Designing a nanobody against the flagellar export chaperone FliS from Orenia

Target sequence: MSNTQEYSQEELLLMLYSGAIKFCDEAKEALNNQNIELFNNKLKKIQAIINELMVTLDVKQGGEIAENLYNLYEYINRRLIQANIRKDITILEEVSVLLIDLKEGWEKVVNSGFSDKEGRS

Starting nanobody, numbered sequentially along the chain: QVQLQESGGGLVQAGGSLRLSCAASERLSSLKAVGWFRQGPGKEREFAAAIITSGELTYYADSVKGRFTISRDNDKNTVYLQMNSLKPDDTAVYYCAARTGGLFLSPKREENYDYWGQGTQVTVSS

Structure prediction before any mutation:
Amino acid sequence: MSNTQEYSQEELLLMLYSGAIKFCDEAKEALNNQNIELFNNKLKKIQAIINELMVTLDVKQGGEIAENLYNLYEYINRRLIQANIRKDITILEEVSVLLIDLKEGWEKVVNSGFSDKEGRS
Amino acid sequence: QVQLQESGGGLVQAGGSLRLSCAASERLSSLKAVGWFRQGPGKEREFAAAIITSGELTYYADSVKGRFTISRDNDKNTVYLQMNSLKPDDTAVYYCAARTGGLFLSPKREENYDYWGQGTQVTVSS
């Protein structure tokens, strides 16, 4: 029997971000323990999440926000490749910071909508 | 409250180089992005370059790609714009801008920046 609990589209999106952040932490720990096999496994999981986020973007119709997110996801994928090549924990820290920032951006959109920068200034 | 101070503007011959500096009153790590915008005579202010302060991600307007390089020095809380192969069309007042808002919104749009310097004049003579 499948799980009868259903998540909203926004909840699923935030769960993907949380999963990617968690896998970043686990990949860092794997490197600290010199466990290259586990590190590679966690990197693959992060990339799978990023690729899922990218394929769900409607860049043609989603406007500037979708284009910006696509560029950030593409950058993250390139950084993950470099993290693997160099075995560099600081790149994973950079990726985690970016993912946390994007997750917070989505949370603000869900809770209160976009901030309007047309303020009087 | 973030204060930004540009320096390094001036007069330069076409083909020459100039480096602009933007000193921030706070650590660059407390900012999400720093950008350079420019306004030429009789023109609207336009995006030139930006850097995301948490890593190596940079953005450039098509008109400056390959000629301008944005970089940062975290110890000096300063962002640099190295401008090479300057053209008369690069003549403008160059503004440094910073934002603390997250990266969800594009770093290429001036309305997504919260703090602005007063600008520095760059004049490229033919």

All structures and binding effects here come from computation, not measurement.

Is K32R/L57P bad news for binding? Yes, predicted binding suffers badly. In the parent sequence, CDR1's Lys32 forms a salt bridge with target Asp101, and CDR2's Leu57 rests against target Tyr75. The variant has no reliable pose, so neither substitution can be singled out here.

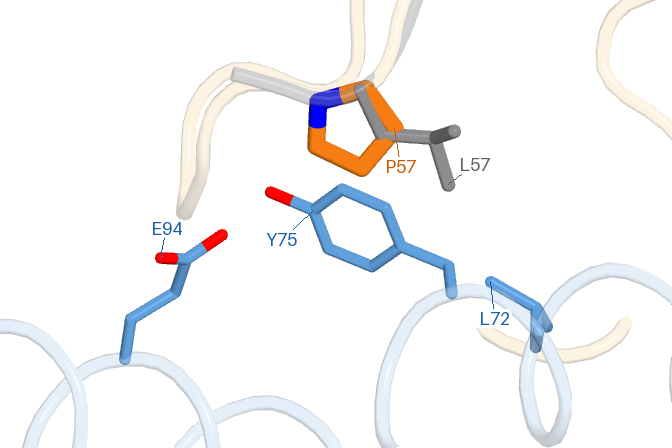
L57P overlaid on the parent's pose near Leu72, Tyr75 and Glu94, with the old side chain gray, the new one orange and target residues blue. The close-ups each come from a single predicted structure, whose polar contacts are dashed; only those that persist from model to model count as bonds in the text.

Should I expect L103R/P107T to leave binding intact, or change it? The prediction is a large change for the worse. In CDR3, Leu103 lies against target Asp101 and makes backbone hydrogen bonds to it and Asn68, while Pro107 only grazes Asn68. Arginine might seem a natural partner for aspartate, but no dependable pose emerges.

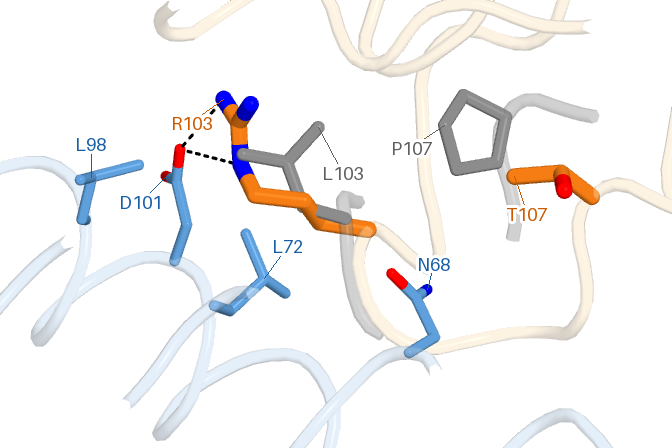
L103R/P107T near target Asn68, Leu72, Leu98 and Asp101.

Does L57P alone leave the target bound more firmly than the parent sequence does? No, far less firmly in the model, and the pose is again uncertain. Proline removes a backbone NH and restricts the chain, so it may distort the stretch of CDR2 that meets target Tyr75.

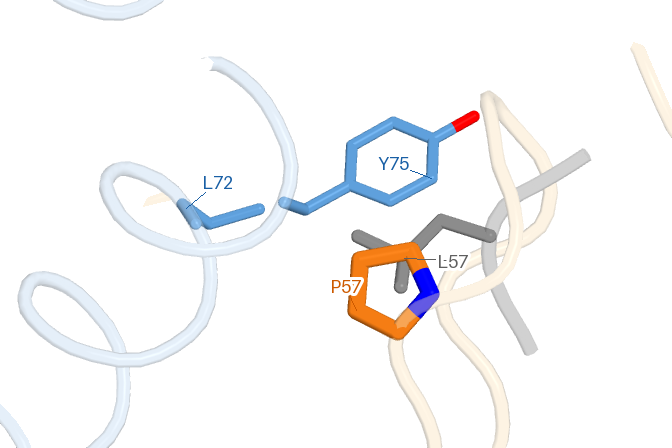
L57P beside target Leu72 and Tyr75.

Does L103Y compromise binding relative to the parent sequence? Yes, predicted binding drops steeply, and the variant cannot be placed with confidence. A rigid aromatic ring may not fit where the binder's leucine sits against target Asp101.

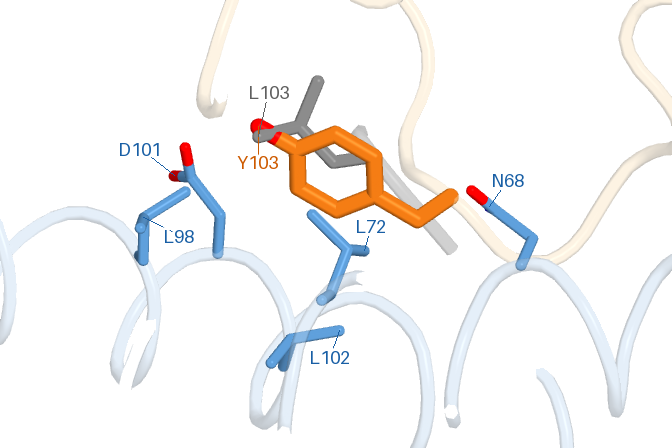
L103Y among target Asn68, Leu72, Leu98, Asp101 and Leu102.

Honestly, is L103M/E111L bad for binding? Yes, computed binding is much weaker. Met103 touches target Asp101 and Leu102 and keeps the backbone hydrogen bond to Asn68, but loses the one to Asp101. Binder position 111, also in CDR3, makes no lasting contact either way. These modest differences hardly explain so large a drop.

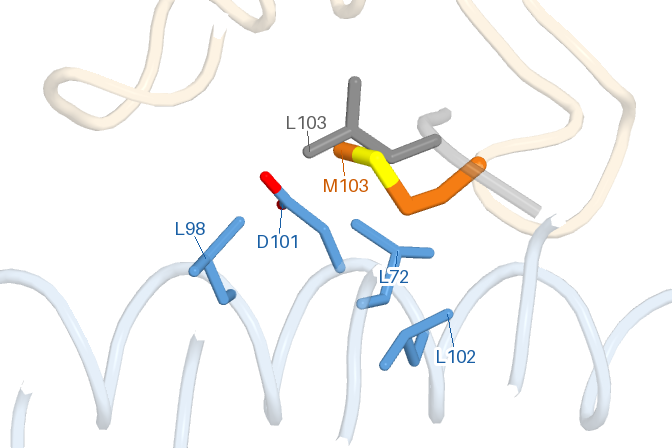
L103M near target Leu72, Leu98, Asp101 and Leu102.

Will R99L/G102H leave binding intact, or change it? It changes predicted binding for the better, and this CDR3 variant becomes the parent sequence. Gly102 only brushes target Asp101, whereas His102 lies against Gly105, Lys108 and Val109. Binder Lys32 also gains packing on Asp101, and Leu105 a backbone hydrogen bond to Asn68. Histidine plausibly covers unused surface, but Leu99, though it makes no steady contact, could help by shaping the loop.

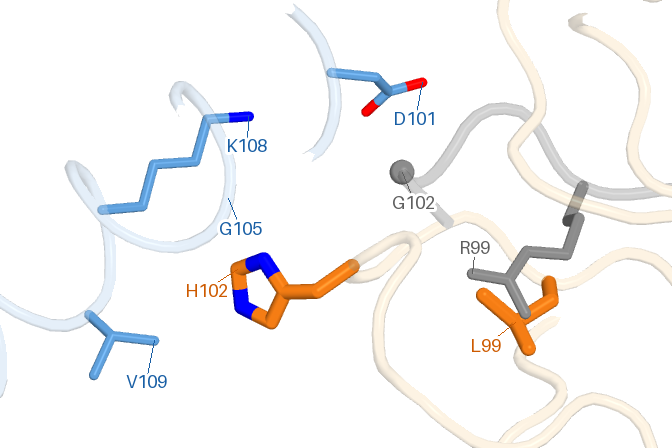
R99L/G102H with target Asp101, Gly105, Lys108 and Val109.

I'm curious: does K32R/L57P/L99R/L105Y hold the target more firmly than the parent sequence? No, far less firmly, by prediction. Arg32 keeps the salt bridge to target Asp101, and Pro57 still meets Leu72 and Tyr75. Tyr105 trades the backbone hydrogen bond to Asn68 for contact with Ile65, Arg99 stays off the target, and binder Glu56 loses a salt bridge to Arg79. L57P is a likely contributor, given its effect alone.

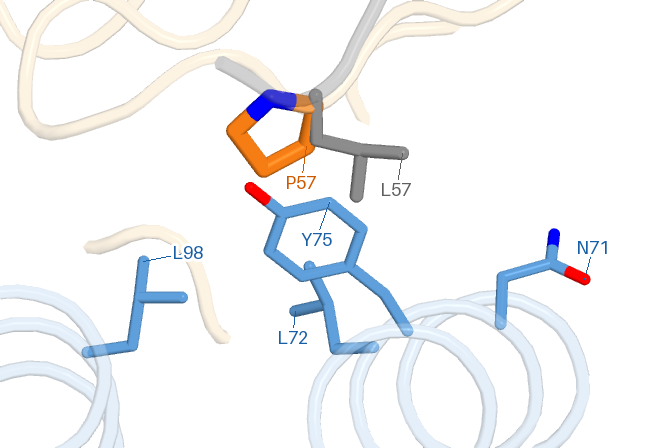
L57P near target Asn71, Leu72, Tyr75 and Leu98.

Does I52K compromise binding? Yes, predicted binding weakens. CDR2's Ile52 lightly touches target Leu98, while Lys52 hydrogen-bonds to Asn68, and the binder's Glu56 loses its salt bridge to Arg79. The new bond probably does not repay the cost of putting a charge beside hydrophobic residues.

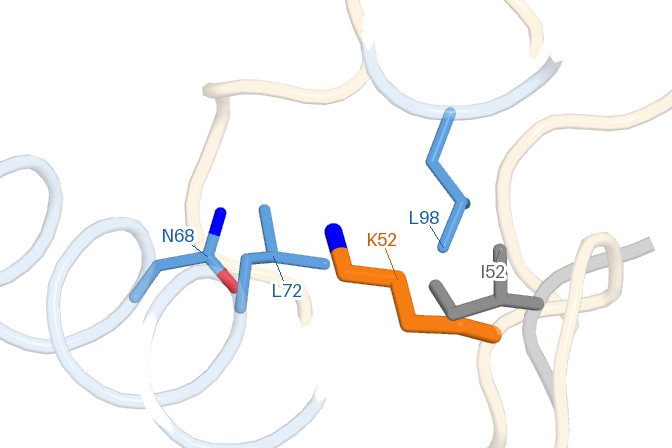
I52K among target Asn68, Leu72 and Leu98.

Is F104D/P107D bad news for binding? Yes, modelled binding falls sharply, with no trustworthy pose. CDR3's Phe104 fills a hydrophobic pocket formed by target Ile65, Leu69, Gly105, Trp106 and Val109, whereas Pro107 scarcely reaches Asn68. Burying aspartate in that pocket should be costly, though both substitutions add negative charge near an acidic target surface.

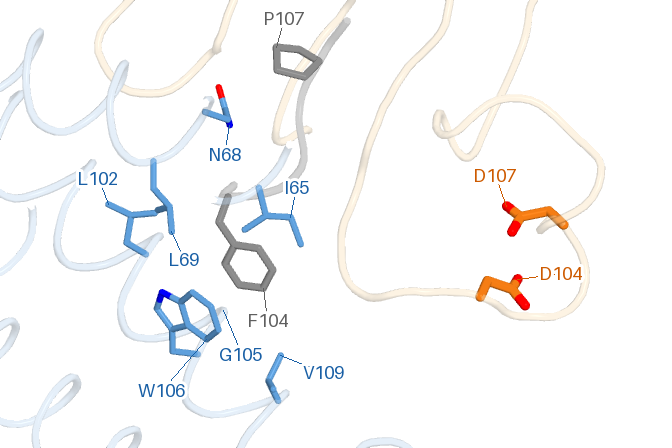
F104D/P107D overlaid on the parent's pose, near target Ile65, Asn68, Leu69, Trp106 and Val109.

Should I expect Y59M/F104R to preserve binding, or change it? Expect a large predicted change for the worse. Arg104 keeps the backbone hydrogen bond to target Asn68, but of the pocket residues it packs only against Trp106. In CDR2, Met59 cannot make tyrosine's hydrogen bond to Asn68. Either loss could matter.

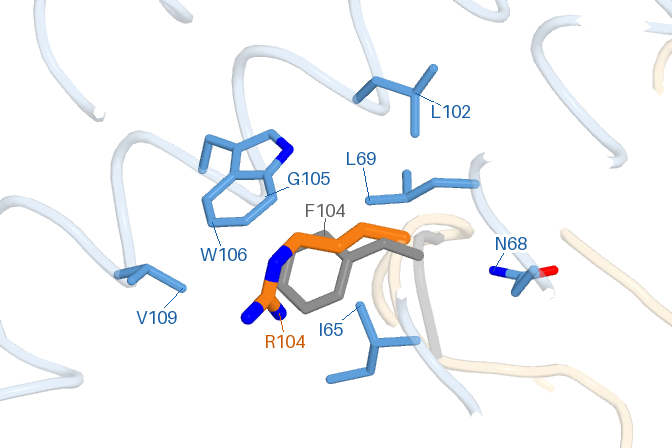
F104R among target Ile65, Asn68, Leu69, Trp106 and Val109.

Does S106P leave the target bound more firmly than the parent sequence does? Yes, more firmly in the model, and the substitution is carried forward. CDR3's Ser106 just skims target Glu64 and Asn68, while Pro106 sits against Glu64 and Ile65. Binder Leu103 gains contact with Leu72, although Phe104 loses Ile65 and Glu56 loses Arg79. Proline may both add nonpolar contact and steady the loop.

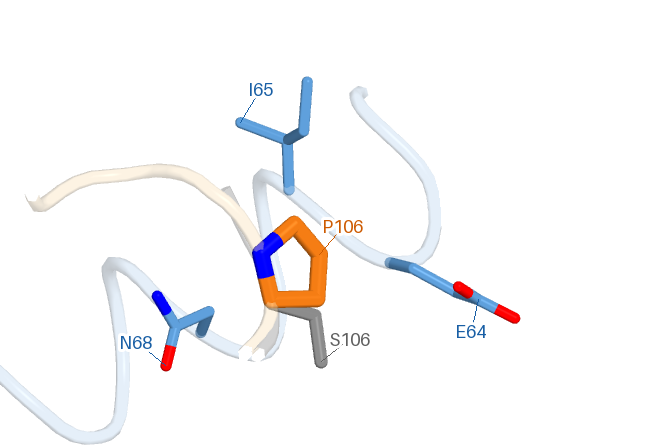
S106P beside target Glu64, Ile65 and Asn68.

Does F104L/L105Y compromise binding? No, it is predicted to roughly match the parent sequence, which stays unchanged. Leu104 preserves phenylalanine's contacts with target Leu69, Gly105 and Trp106 and the backbone hydrogen bond to Asn68, suggesting that the pocket does not require a ring. Tyr105 loses its own bond to Asn68, perhaps offset by new hydrogen bonds from binder His102 and Leu103 to Asp101.

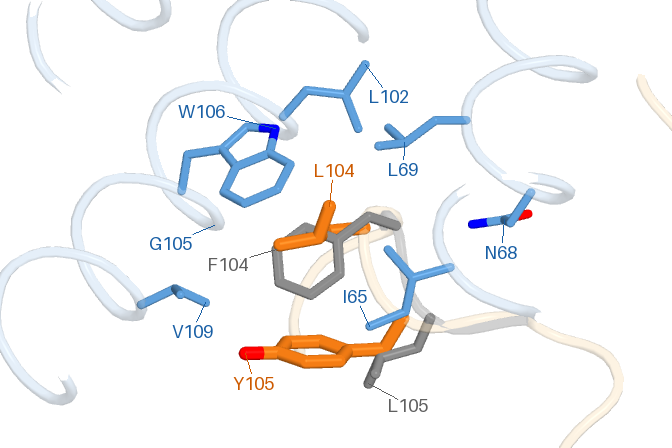
F104L/L105Y near target Ile65, Asn68, Leu69, Trp106 and Val109.

Frankly, is L105V/R109E bad for binding? Yes, predicted binding suffers. Val105 retains the backbone hydrogen bond to target Asn68, but CDR3's Arg109 gives up its salt bridge with Glu64, and Glu109 puts a like charge there. Repulsion is the likelier cause, though binder Leu103 also loses contact with Leu72 and Leu102.

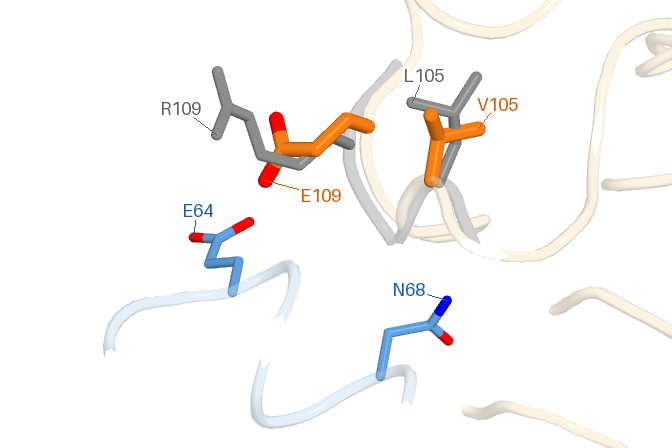
L105V/R109E beside target Glu64 and Asn68.

Will E56I/Y59E/L103I/F104W leave binding intact, or change it? It changes computed binding for the worse. Ile56 adds packing against target Tyr75 and Arg79, and Trp104 reaches Ile65 and Val109. However, Glu59 loses the hydrogen bond to Asn68, Ile103 no longer meets Leu72 or Leu98, and binder Lys32 loses its salt bridge to Asp101. The losses seem to outweigh the gains, with no single substitution clearly responsible.

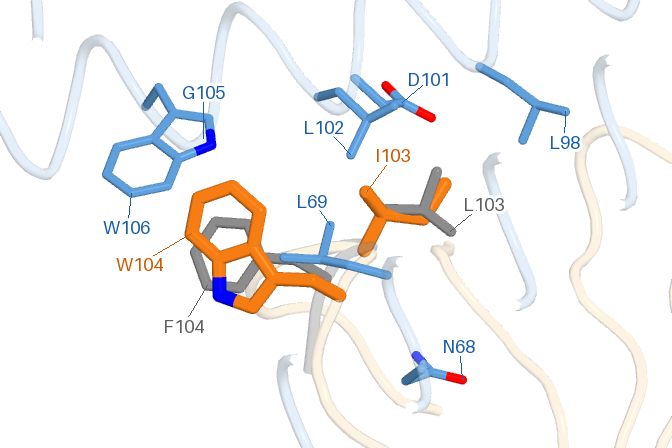
L103I/F104W near target Asn68, Leu69, Leu98, Asp101, Leu102 and Trp106.

I'd like to know: does G55A/L57Y/F104L/L105Y grip the target more firmly than the parent sequence? Yes, more firmly by prediction, and all four substitutions are kept. In CDR2, Ala55 turns glycine's glancing contact with target Tyr75 and Glu94 into packing, and Tyr57 takes leucine's place against Leu72 and Tyr75. Leu104 occupies the pocket, Tyr105 lies against Glu64 and Ile65, and binder Lys32 gains a salt bridge to Glu104. Since F104L/L105Y is about neutral by itself, the CDR2 pair probably supplies the gain, alone or together with it.

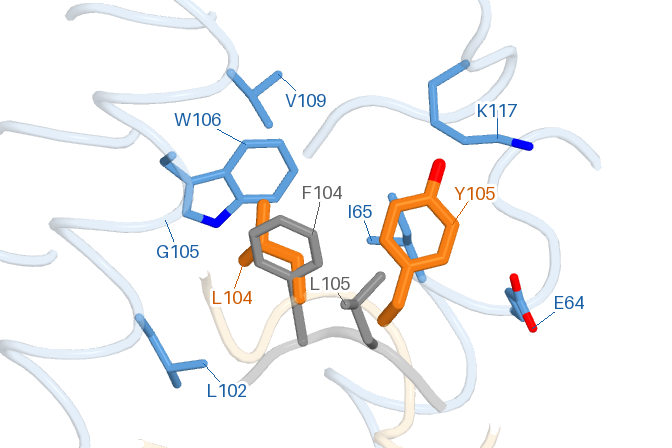
F104L/L105Y near target Glu64, Ile65, Leu102, Trp106 and Val109.

The best design carries G55A/L57Y/R99L/G102H/F104L/L105Y/S106P and is predicted to bind far better than the starting nanobody, with a confidently modelled interface.

Its sequence: QVQLQESGGGLVQAGGSLRLSCAASERLSSLKAVGWFRQGPGKEREFAAAIITSAEYTYYADSVKGRFTISRDNDKNTVYLQMNSLKPDDTAVYYCAALTGHLLYPPKREENYDYWGQGTQVTVSS

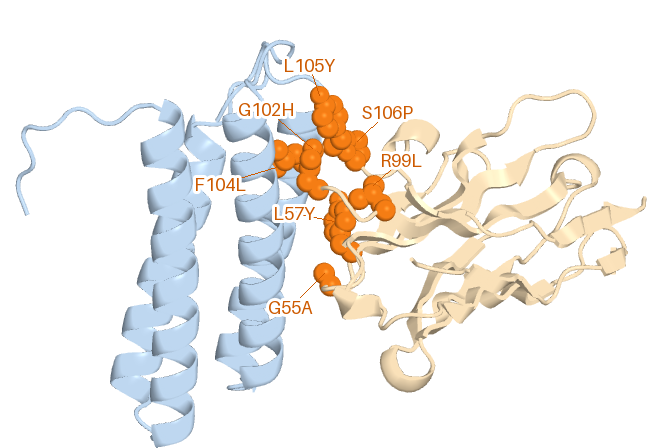
The final complex, with the target pale blue, the binder pale orange and side chains that differ from the start as orange spheres.

What does this helical site on FliS want from a binder? In CDR3, the predictions favor leucine or phenylalanine at 104, filling the pocket around target Leu69 and Trp106. They favor leucine at 103, where every variant with a replacement fares worse, and proline at 106 beside target Glu64. His102, paired with Leu99, extends contact to target Gly105. Backbone hydrogen bonds from binder residues 103 and 104 converge on target Asn68, as does a hydrogen bond from Tyr59.

In CDR2, the predictions favor Ile52, Ala55 and Tyr57 against the largely hydrophobic patch of target Leu72, Tyr75 and Leu98. Positive charges belong opposite the target's acids, with binder Lys32 facing Asp101 and Glu104, and Arg109 facing Glu64. The clearest things to avoid are proline at 57, tyrosine at 103 and lysine at 52. Charged residues at 104 and an acid at 109 also look unfavorable, though they appear only alongside other substitutions.